Target, a DUF503 domain-containing protein from Anaerolineaceae: MVIGILTLHIEIPGCRSLKEKRSQIKPVLTRLHREFNLSTAELDLQDHRSQAVIGAALLTSDRNVAQASLMNVLTYFENHWPDLPVLQHQIELI

Starting binder, a nanobody: EVQLVESGGGVVQPGGSLRLSCVASRIILSYSANAWYRQTPGNQRDWLATINTRGRLYYADSVKGRFTVSRDNAKNTVYLQMNSLRPEDTALYYCRDVLNDYWGQGTLVTVSS

Everything that follows, structures and outcomes alike, is the output of a structure prediction model, and none of it has been tested at the bench.

## Mutant 1: N52->K with Y58->F

Both substitutions fell in CDR2, the second of the nanobody's three variable loops (residues are numbered straight along each chain as shown). In the starting design, which was also the first working design, the side chain of binder N52 hydrogen-bonded to the backbone of target V86 and rested against L87. Binder Y58 did more: it hydrogen-bonded to the side chain of target E78 and to the backbone of V86, and its ring lay against P85 and V86.

In silico, the double mutant underperformed the working design by a wide margin, so neither substitution was kept. The model no longer placed the binder dependably, which leaves no new contacts to read. One likely contributor is that phenylalanine keeps the ring of tyrosine but has no hydroxyl, so it could not hydrogen-bond to E78. Since the two changes came together, the share of each is unknown.

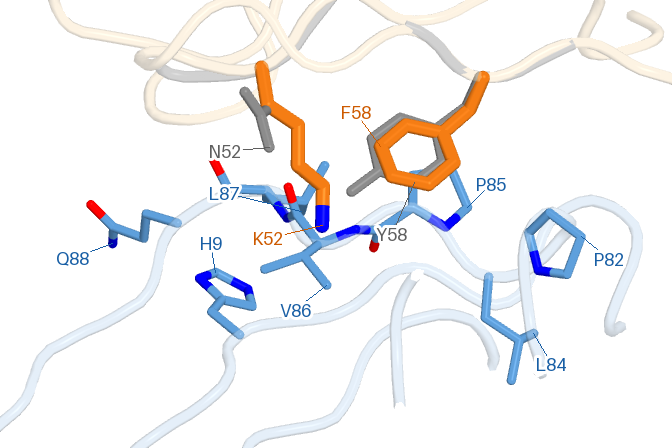
N52->K and Y58->F laid onto the pose of the starting design, with the old side chains in gray, the new ones in orange and target residues including P85, V86 and L87 in blue. These views use one predicted model apiece and draw its polar contacts as dashes; some don't hold up in repeat predictions, and the text doesn't count them.

## Mutant 2: G55->D

G55 sat near the tip of CDR2 and had no steady contact with the target. The substitution put a negatively charged side chain where there had been none.

Although nothing at the interface depended directly on G55, this mutant fell far short of the working design in silico, and glycine stayed. The predicted placement of the binder was not reliable. The contacts do not explain why, because the old residue had none to lose.

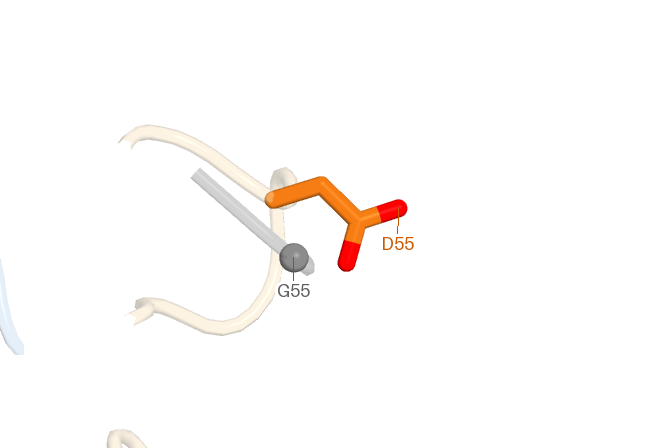
G55->D in CDR2, with no target residue close enough to be drawn.

## Mutant 3: T53->R with L99->D

This mutant paired a CDR2 change with one in CDR3, the third variable loop. Binder T53 made only slight contact with target L87 and Q88. Binder L99 was more engaged, its greasy side chain lying against the same two residues.

The pair underperformed heavily in silico, and the working design remained the starting one. Again no trustworthy pose emerged. Aspartate is charged and leucine is not, so a plausible reason is that D99 was a poor partner for the hydrophobic side chain of L87. The effect of T53->R cannot be separated from it.

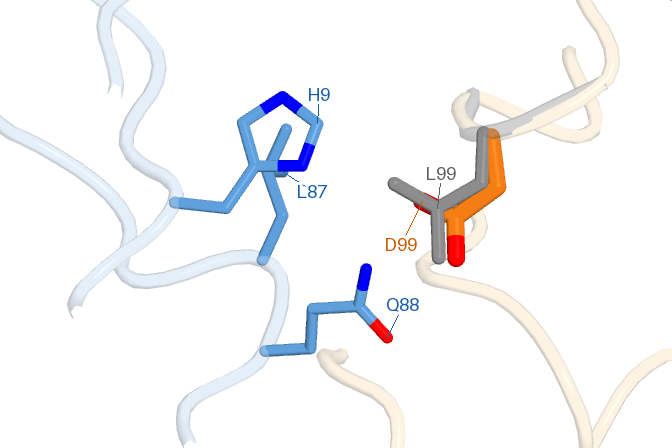
L99->D laid onto the pose of the earlier design, near target H9, L87 and Q88.

## Mutant 4: N52->F with R96->S

Here N52 was replaced again, this time by a large aromatic residue, alongside a change in CDR3. N52 still held the backbone of target V86 and touched L87. Binder R96 formed a salt bridge, a pairing of opposite charges, with target E11.

By a large margin, the working design outperformed this mutant in silico, and both original residues stayed. The model gave no dependable arrangement of the two chains. Serine carries no charge, so the salt bridge to E11 could not have survived, which may account for part of the drop. Phenylalanine also cannot hydrogen-bond through its side chain as asparagine did, and the test does not say which loss mattered more.

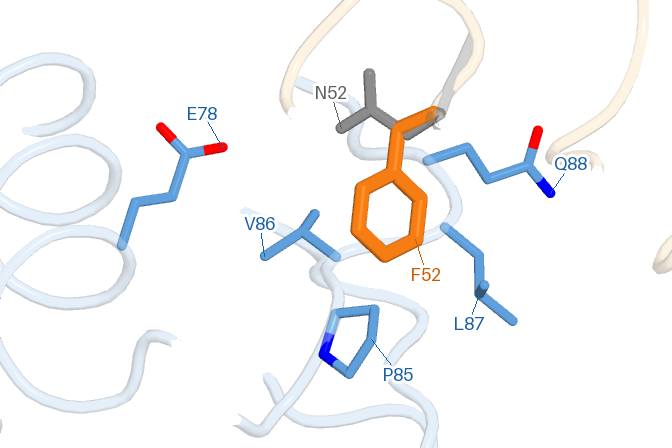
N52->F laid onto the pose of the earlier design, near target V86, L87 and Q88.

## Mutant 5: S32->L with R54->D

S32, in CDR1, had no steady contact with the target. Binder R54, in CDR2, was busy: it formed a salt bridge with target E78, and it both hydrogen-bonded to H89 and lay against it. The substitution at 54 reversed the charge.

This mutant outperformed the working design in silico, so L32 and D54 were both carried forward. L32 still touched nothing steadily. D54 kept a hydrogen bond to H89 but gave up the salt bridge with E78. Around it, binder W47 gained contact with target D83, T53 with Q88, and Y58 with E78, while Y58 lost its hydrogen bond to the backbone of V86 and L99 its contact with Q88. Binder R56 also paired with E78, so the positive charge of R54 may have been dispensable. The two substitutions were not tested apart, and the credit cannot be divided.

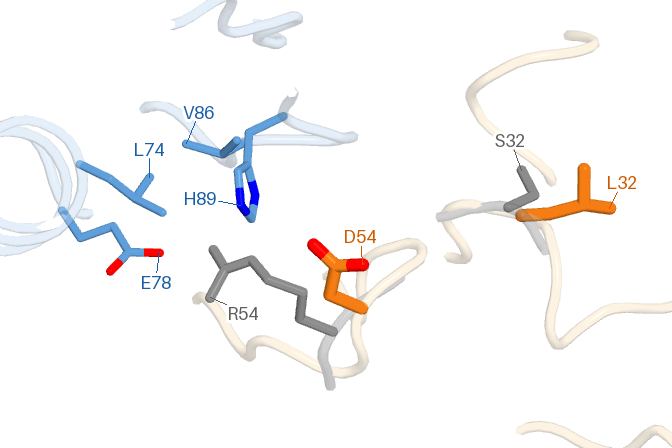
S32->L and R54->D, with target L74, E78, V86 and H89.

## Mutant 6: Y58->R

In the new working design, binder Y58 hydrogen-bonded to target E78 and lay against E78, P85 and V86. Arginine is long and positively charged, which on paper might have suited an acidic neighbor such as E78.

Even so, the mutant underperformed by a wide margin in silico, and Y58 was retained. No reliable pose came with it. As this was a single substitution, the drop can be assigned to position 58. It suggests that a positive charge near E78 did not make up for losing an aromatic ring beside P85 and V86.

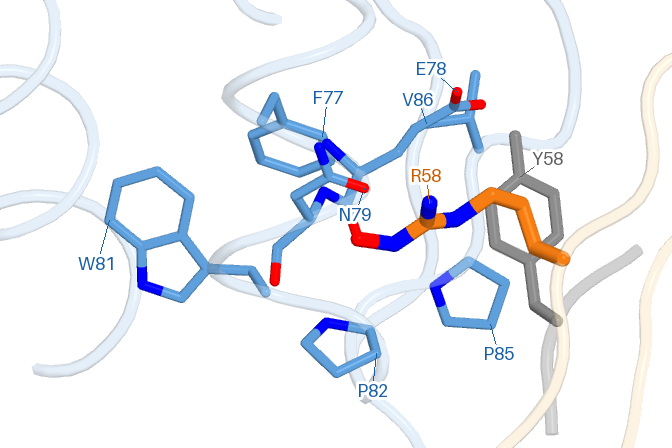
Y58->R in CDR2, near target E78, P82, P85 and V86.

## Mutant 7: Y58->F with R96->K

Both substitutions were conservative. Phenylalanine differs from tyrosine only by the missing hydroxyl, and lysine keeps the positive charge of arginine. The residues they replaced were Y58, with its hydrogen bond to target E78 and its contacts with P85 and V86, and R96, with its salt bridge to E11.

Mild as the changes look, the working design was far ahead in silico, and it stood unchanged. The model did not settle on a confident placement. The hydroxyl lost at 58 again removed the means of hydrogen bonding to E78, a possible reason for the result. Whether lysine alone could replace R96 remains open.

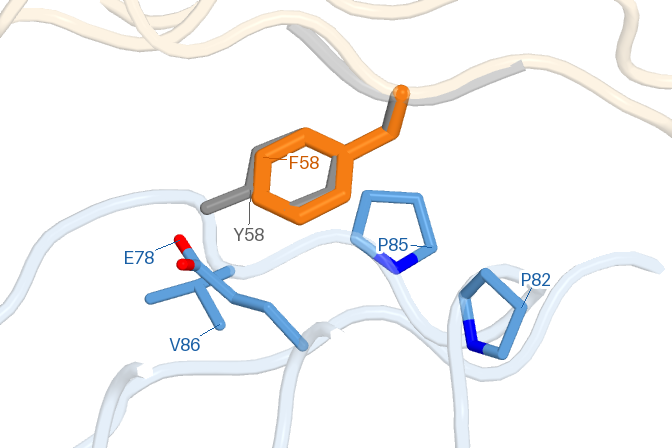
Y58->F laid onto the pose of the earlier design, near target E78, P82, P85 and V86.

## Mutant 8: R96->N

This mutant tested R96 on its own. In the working design, this CDR3 residue formed the salt bridge with target E11. Asparagine is shorter and polar but uncharged.

The single change was enough to make the mutant underperform severely in silico, so R96 stayed. The predicted complex was no longer well defined. The simplest inference is that E11 needed a positively charged partner, which asparagine could not provide.

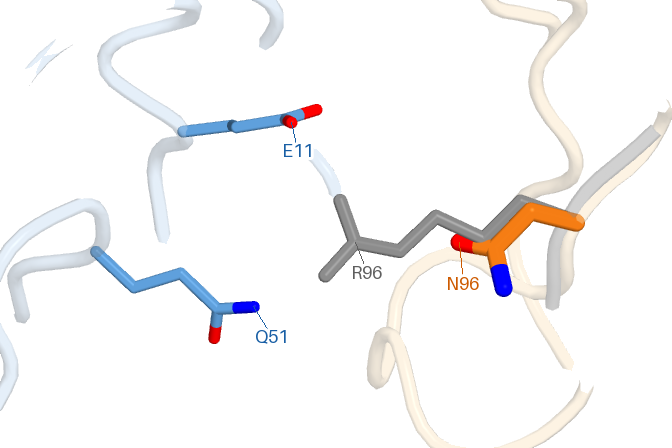
R96->N laid onto the pose of the earlier design, near target E11 and Q51.

## Mutant 9: N52->F with Y58->K

Two CDR2 residues changed together. N52 had its hydrogen bond to the backbone of target V86 and its contact with L87. Y58 had its hydrogen bond to E78 and its surface against E78, P85 and V86.

Measured against the working design, this mutant did far worse in silico, and neither substitution was adopted. Confidence in the binder's position was lost. Lysine, like the arginine tried earlier at 58, offered a positive charge but no ring to set against P85 and V86, which may be the main weakness. The contribution of F52 is not isolated.

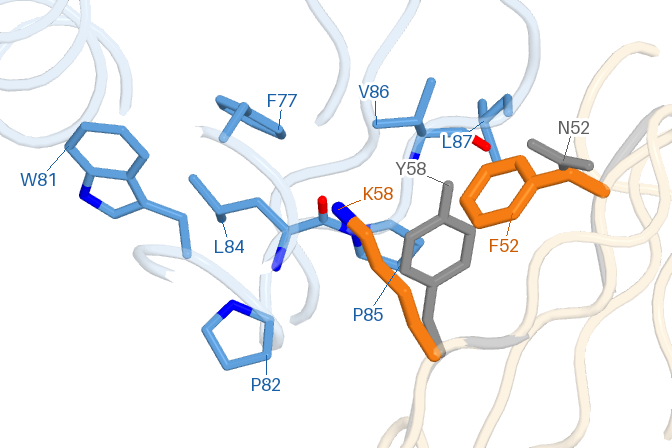
N52->F and Y58->K laid onto the pose of the earlier design, near target P85, V86 and L87.

## Mutant 10: T53->E with Y58->N

In the working design, the backbone of binder T53 hydrogen-bonded to the backbone of target L87, and its side chain touched Q88. Its partner in this test, Y58, kept its usual contacts with E78, P85 and V86.

The outcome was a large underperformance in silico, leaving T53 and Y58 in place. No dependable pose was produced. Asparagine is polar but small and not aromatic, so it probably could not cover P85 and V86 as tyrosine did. The result says little about glutamate at 53, which was tested only in this company.

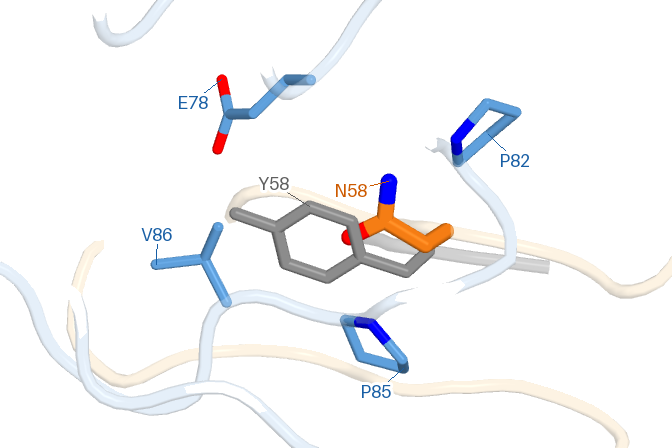
Y58->N in CDR2, near target E78, P82, P85 and V86.

## Mutant 11: N52->R with Y58->R

This mutant placed two arginines in CDR2. One replaced N52, which held the backbone of target V86 and touched L87. The other replaced Y58, which was bonded to E78 and rested on P85 and V86.

In silico it trailed the working design by a wide margin, and both substitutions were dropped. The model could not place the binder with confidence. Y58->R had already failed alone, so the loss of the aromatic ring is reason enough to expect this result, and R52 cannot be judged from it.

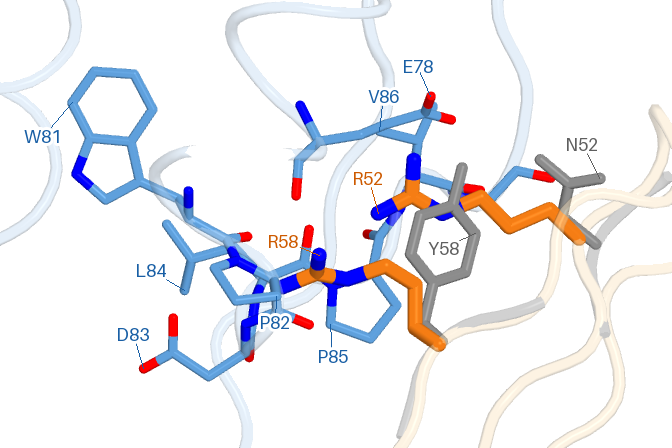
N52->R and Y58->R laid onto the pose of the earlier design, near target E78, P85, V86 and L87.

## Mutant 12: Y58->V

Valine is hydrophobic, as part of tyrosine is, but it is much smaller and has no polar group. It replaced the same Y58, with its hydrogen bond to target E78 and its contacts with E78, P85 and V86.

The mutant underperformed greatly in silico, and tyrosine was kept. Once more there was no trustworthy pose. A hydrophobic side chain was evidently not sufficient here, perhaps because valine offered less surface to P85 and V86 and no hydrogen bond to E78.

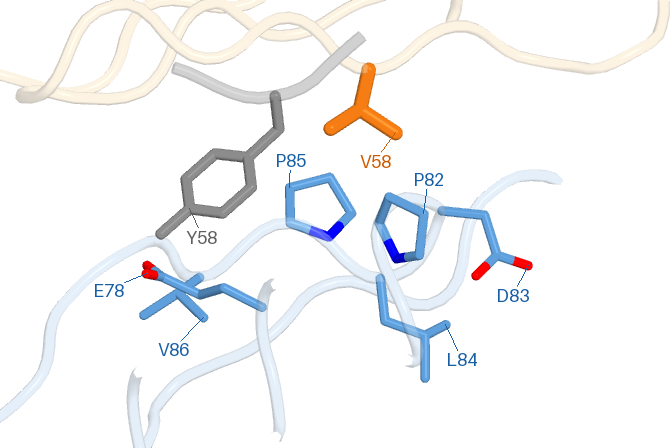
Y58->V in CDR2, near target E78, P85 and V86.

## Mutant 13: D54->E

D54, which had entered with mutant 5, hydrogen-bonded to target H89. Glutamate carries the same negative charge on a side chain one carbon longer.

This mutant outperformed the working design in silico, and E54 replaced D54 from here on. In the new pose, E54 lay against H89, and the hydrogen bond was no longer listed. The longer side chain may have given H89 more surface to rest on while keeping the acidic character. With one contact exchanged for another, the contacts explain the gain only in part.

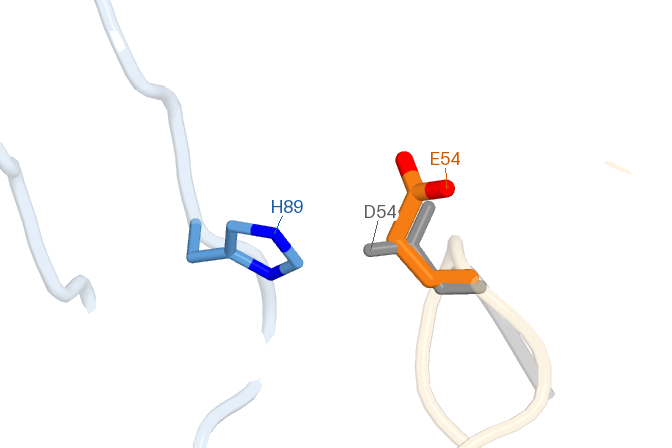
D54->E in CDR2, beside target H89.

## Mutant 14: Y58->S with R96->S

Two anchors were cut back to serine at once. Y58 supplied the contacts with target E78, P85 and V86, and R96 supplied the salt bridge with E11.

The working design was far superior in silico, and both residues were retained. The predicted arrangement was unreliable. Serine is small and uncharged, so it could replace neither the ring at 58 nor the charge at 96. Either loss might have sufficed, since other single substitutions at each position had done as badly.

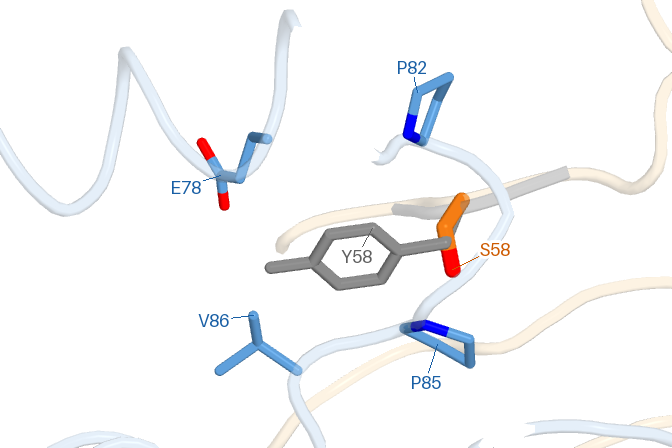
Y58->S laid onto the pose of the earlier design, near target E78, P82, P85 and V86.

## Mutant 15: R56->Y with Y58->R

This pair moved a tyrosine from position 58 to 56 and an arginine the other way. Binder R56, in CDR2, formed a salt bridge with target E78 and lay against L74. Y58 also hydrogen-bonded to E78 and covered P85 and V86.

Having the same two residue types in swapped places did not preserve performance: the mutant underperformed by a wide margin in silico, and the original order stayed. No confident placement resulted. Position seemed to matter as well as composition, since the ring was no longer at 58, beside P85 and V86. R56->Y has no separate verdict.

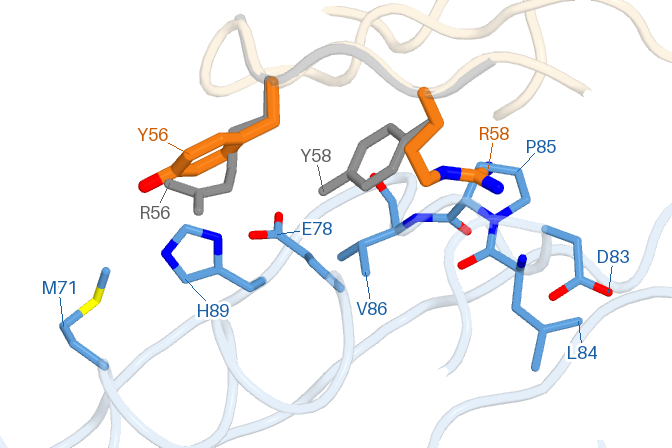
R56->Y and Y58->R laid onto the pose of the earlier design, near target M71, E78, P85, V86 and H89.

## Mutant 16: A33->T with R56->A

A33, in CDR1, was a small residue touching target L87. R56 again had its salt bridge with E78 and its contact with L74. Threonine added bulk and a hydroxyl at 33, while alanine removed nearly all of the side chain at 56.

In silico the mutant fell well below the working design, so A33 and R56 both remained. The model lost its confident pose. Alanine has no charge to pair with E78, which is a likely part of the reason, but the extra bulk of T33 near L87 could also have contributed.

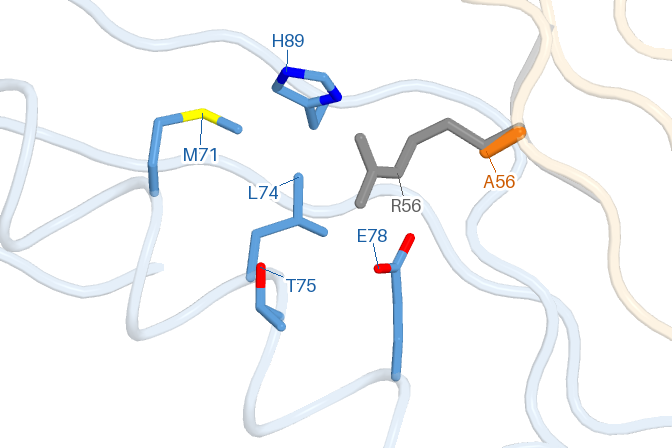
R56->A laid onto the pose of the earlier design, near target L74, T75, E78 and H89.

## Mutant 17: L32->S with G55->D

Neither position had a steady contact with the target. L32->S restored the residue of the starting design, and G55->D repeated the change tried in mutant 2, now with glutamate rather than arginine next to it at 54.

The mutant outperformed the working design in silico, and S32 and D55 were carried forward. Neither new residue gained a steady contact, and the backbone hydrogen bond between binder T53 and target L87 disappeared. The contacts therefore do not explain the improvement. What can be said is that this mutant differed from mutant 2 only at position 54, so the predicted effect of D55 depended on its neighbor.

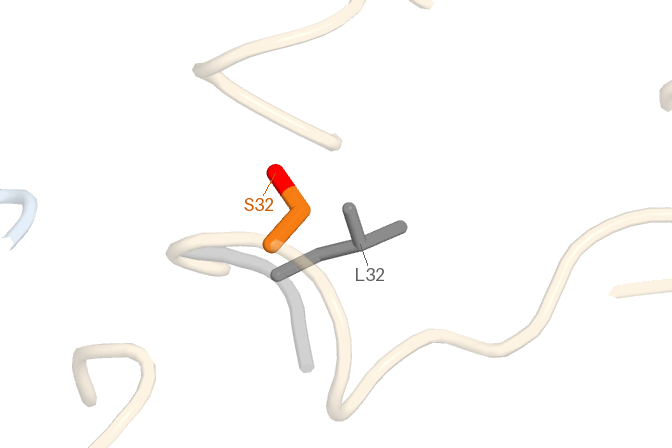
L32->S in CDR1, with no target residue close enough to be drawn.

## Mutant 18: Y58->N

Asparagine was tried at 58 once more, this time alone and in the newest working design. Y58 still had its hydrogen bond to target E78 and its contacts with E78, P85 and V86.

The mutant underperformed by a large margin in silico, and Y58 stayed. Here the new residue's contacts could be read: N58 hydrogen-bonded to the backbone of target P82 and touched P85, but its contacts with E78 and V86 were gone. A small polar side chain probably could not span the surface that tyrosine covered.

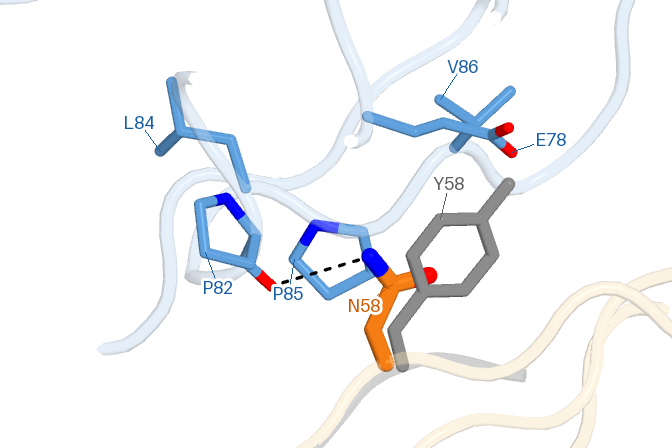
Y58->N in CDR2, near target E78, P82, P85 and V86.

## The overall best design

The best design was mutant 17. It differed from the start by two substitutions, R54->E and G55->D, and outperformed it by a wide margin in silico, with a confident predicted interface.

Final sequence: EVQLVESGGGVVQPGGSLRLSCVASRIILSYSANAWYRQTPGNQRDWLATINTEDRLYYADSVKGRFTVSRDNAKNTVYLQMNSLRPEDTALYYCRDVLNDYWGQGTLVTVSS

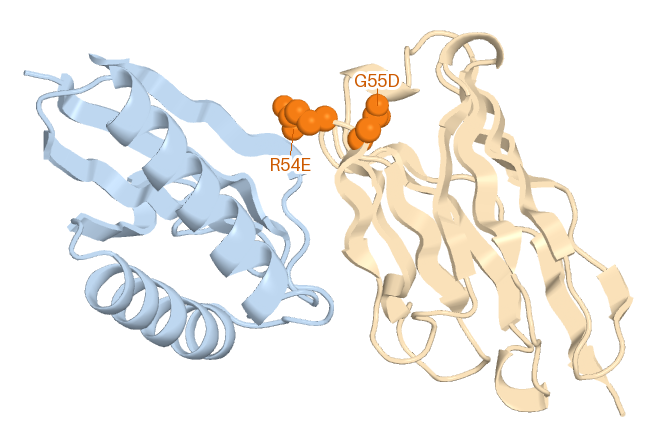
The whole final complex, with the target in pale blue, the binder in pale orange and the side chains that differ from the start as orange spheres.

## What this target wants from a binder

The predictions favored tyrosine at binder position 58 most clearly. Arginine, valine and asparagine each failed there alone, and phenylalanine, lysine and serine failed in company. The site appears to want an aromatic ring against target P85 and V86 together with a group that can hydrogen-bond to E78.

At 96, the predictions favored arginine facing target E11. Asparagine failed alone, serine failed in pairs, and lysine was tried only beside a change at 58, so it is unproven rather than excluded.

At 54, beside target H89, an acidic side chain was favored, with glutamate ahead of aspartate. Aspartate at 55 did well next to E54 but poorly next to R54, a reminder to test neighboring positions together.

Other positions carry more doubt, because they changed only in pairs. Keeping N52 near V86 and L87, R56 opposite E78, and the small A33 and greasy L99 against L87 is the cautious choice. The predictions give reason to avoid removing the ring at 58 or the positive charge at 96, and to be wary of placing a negative charge at 99.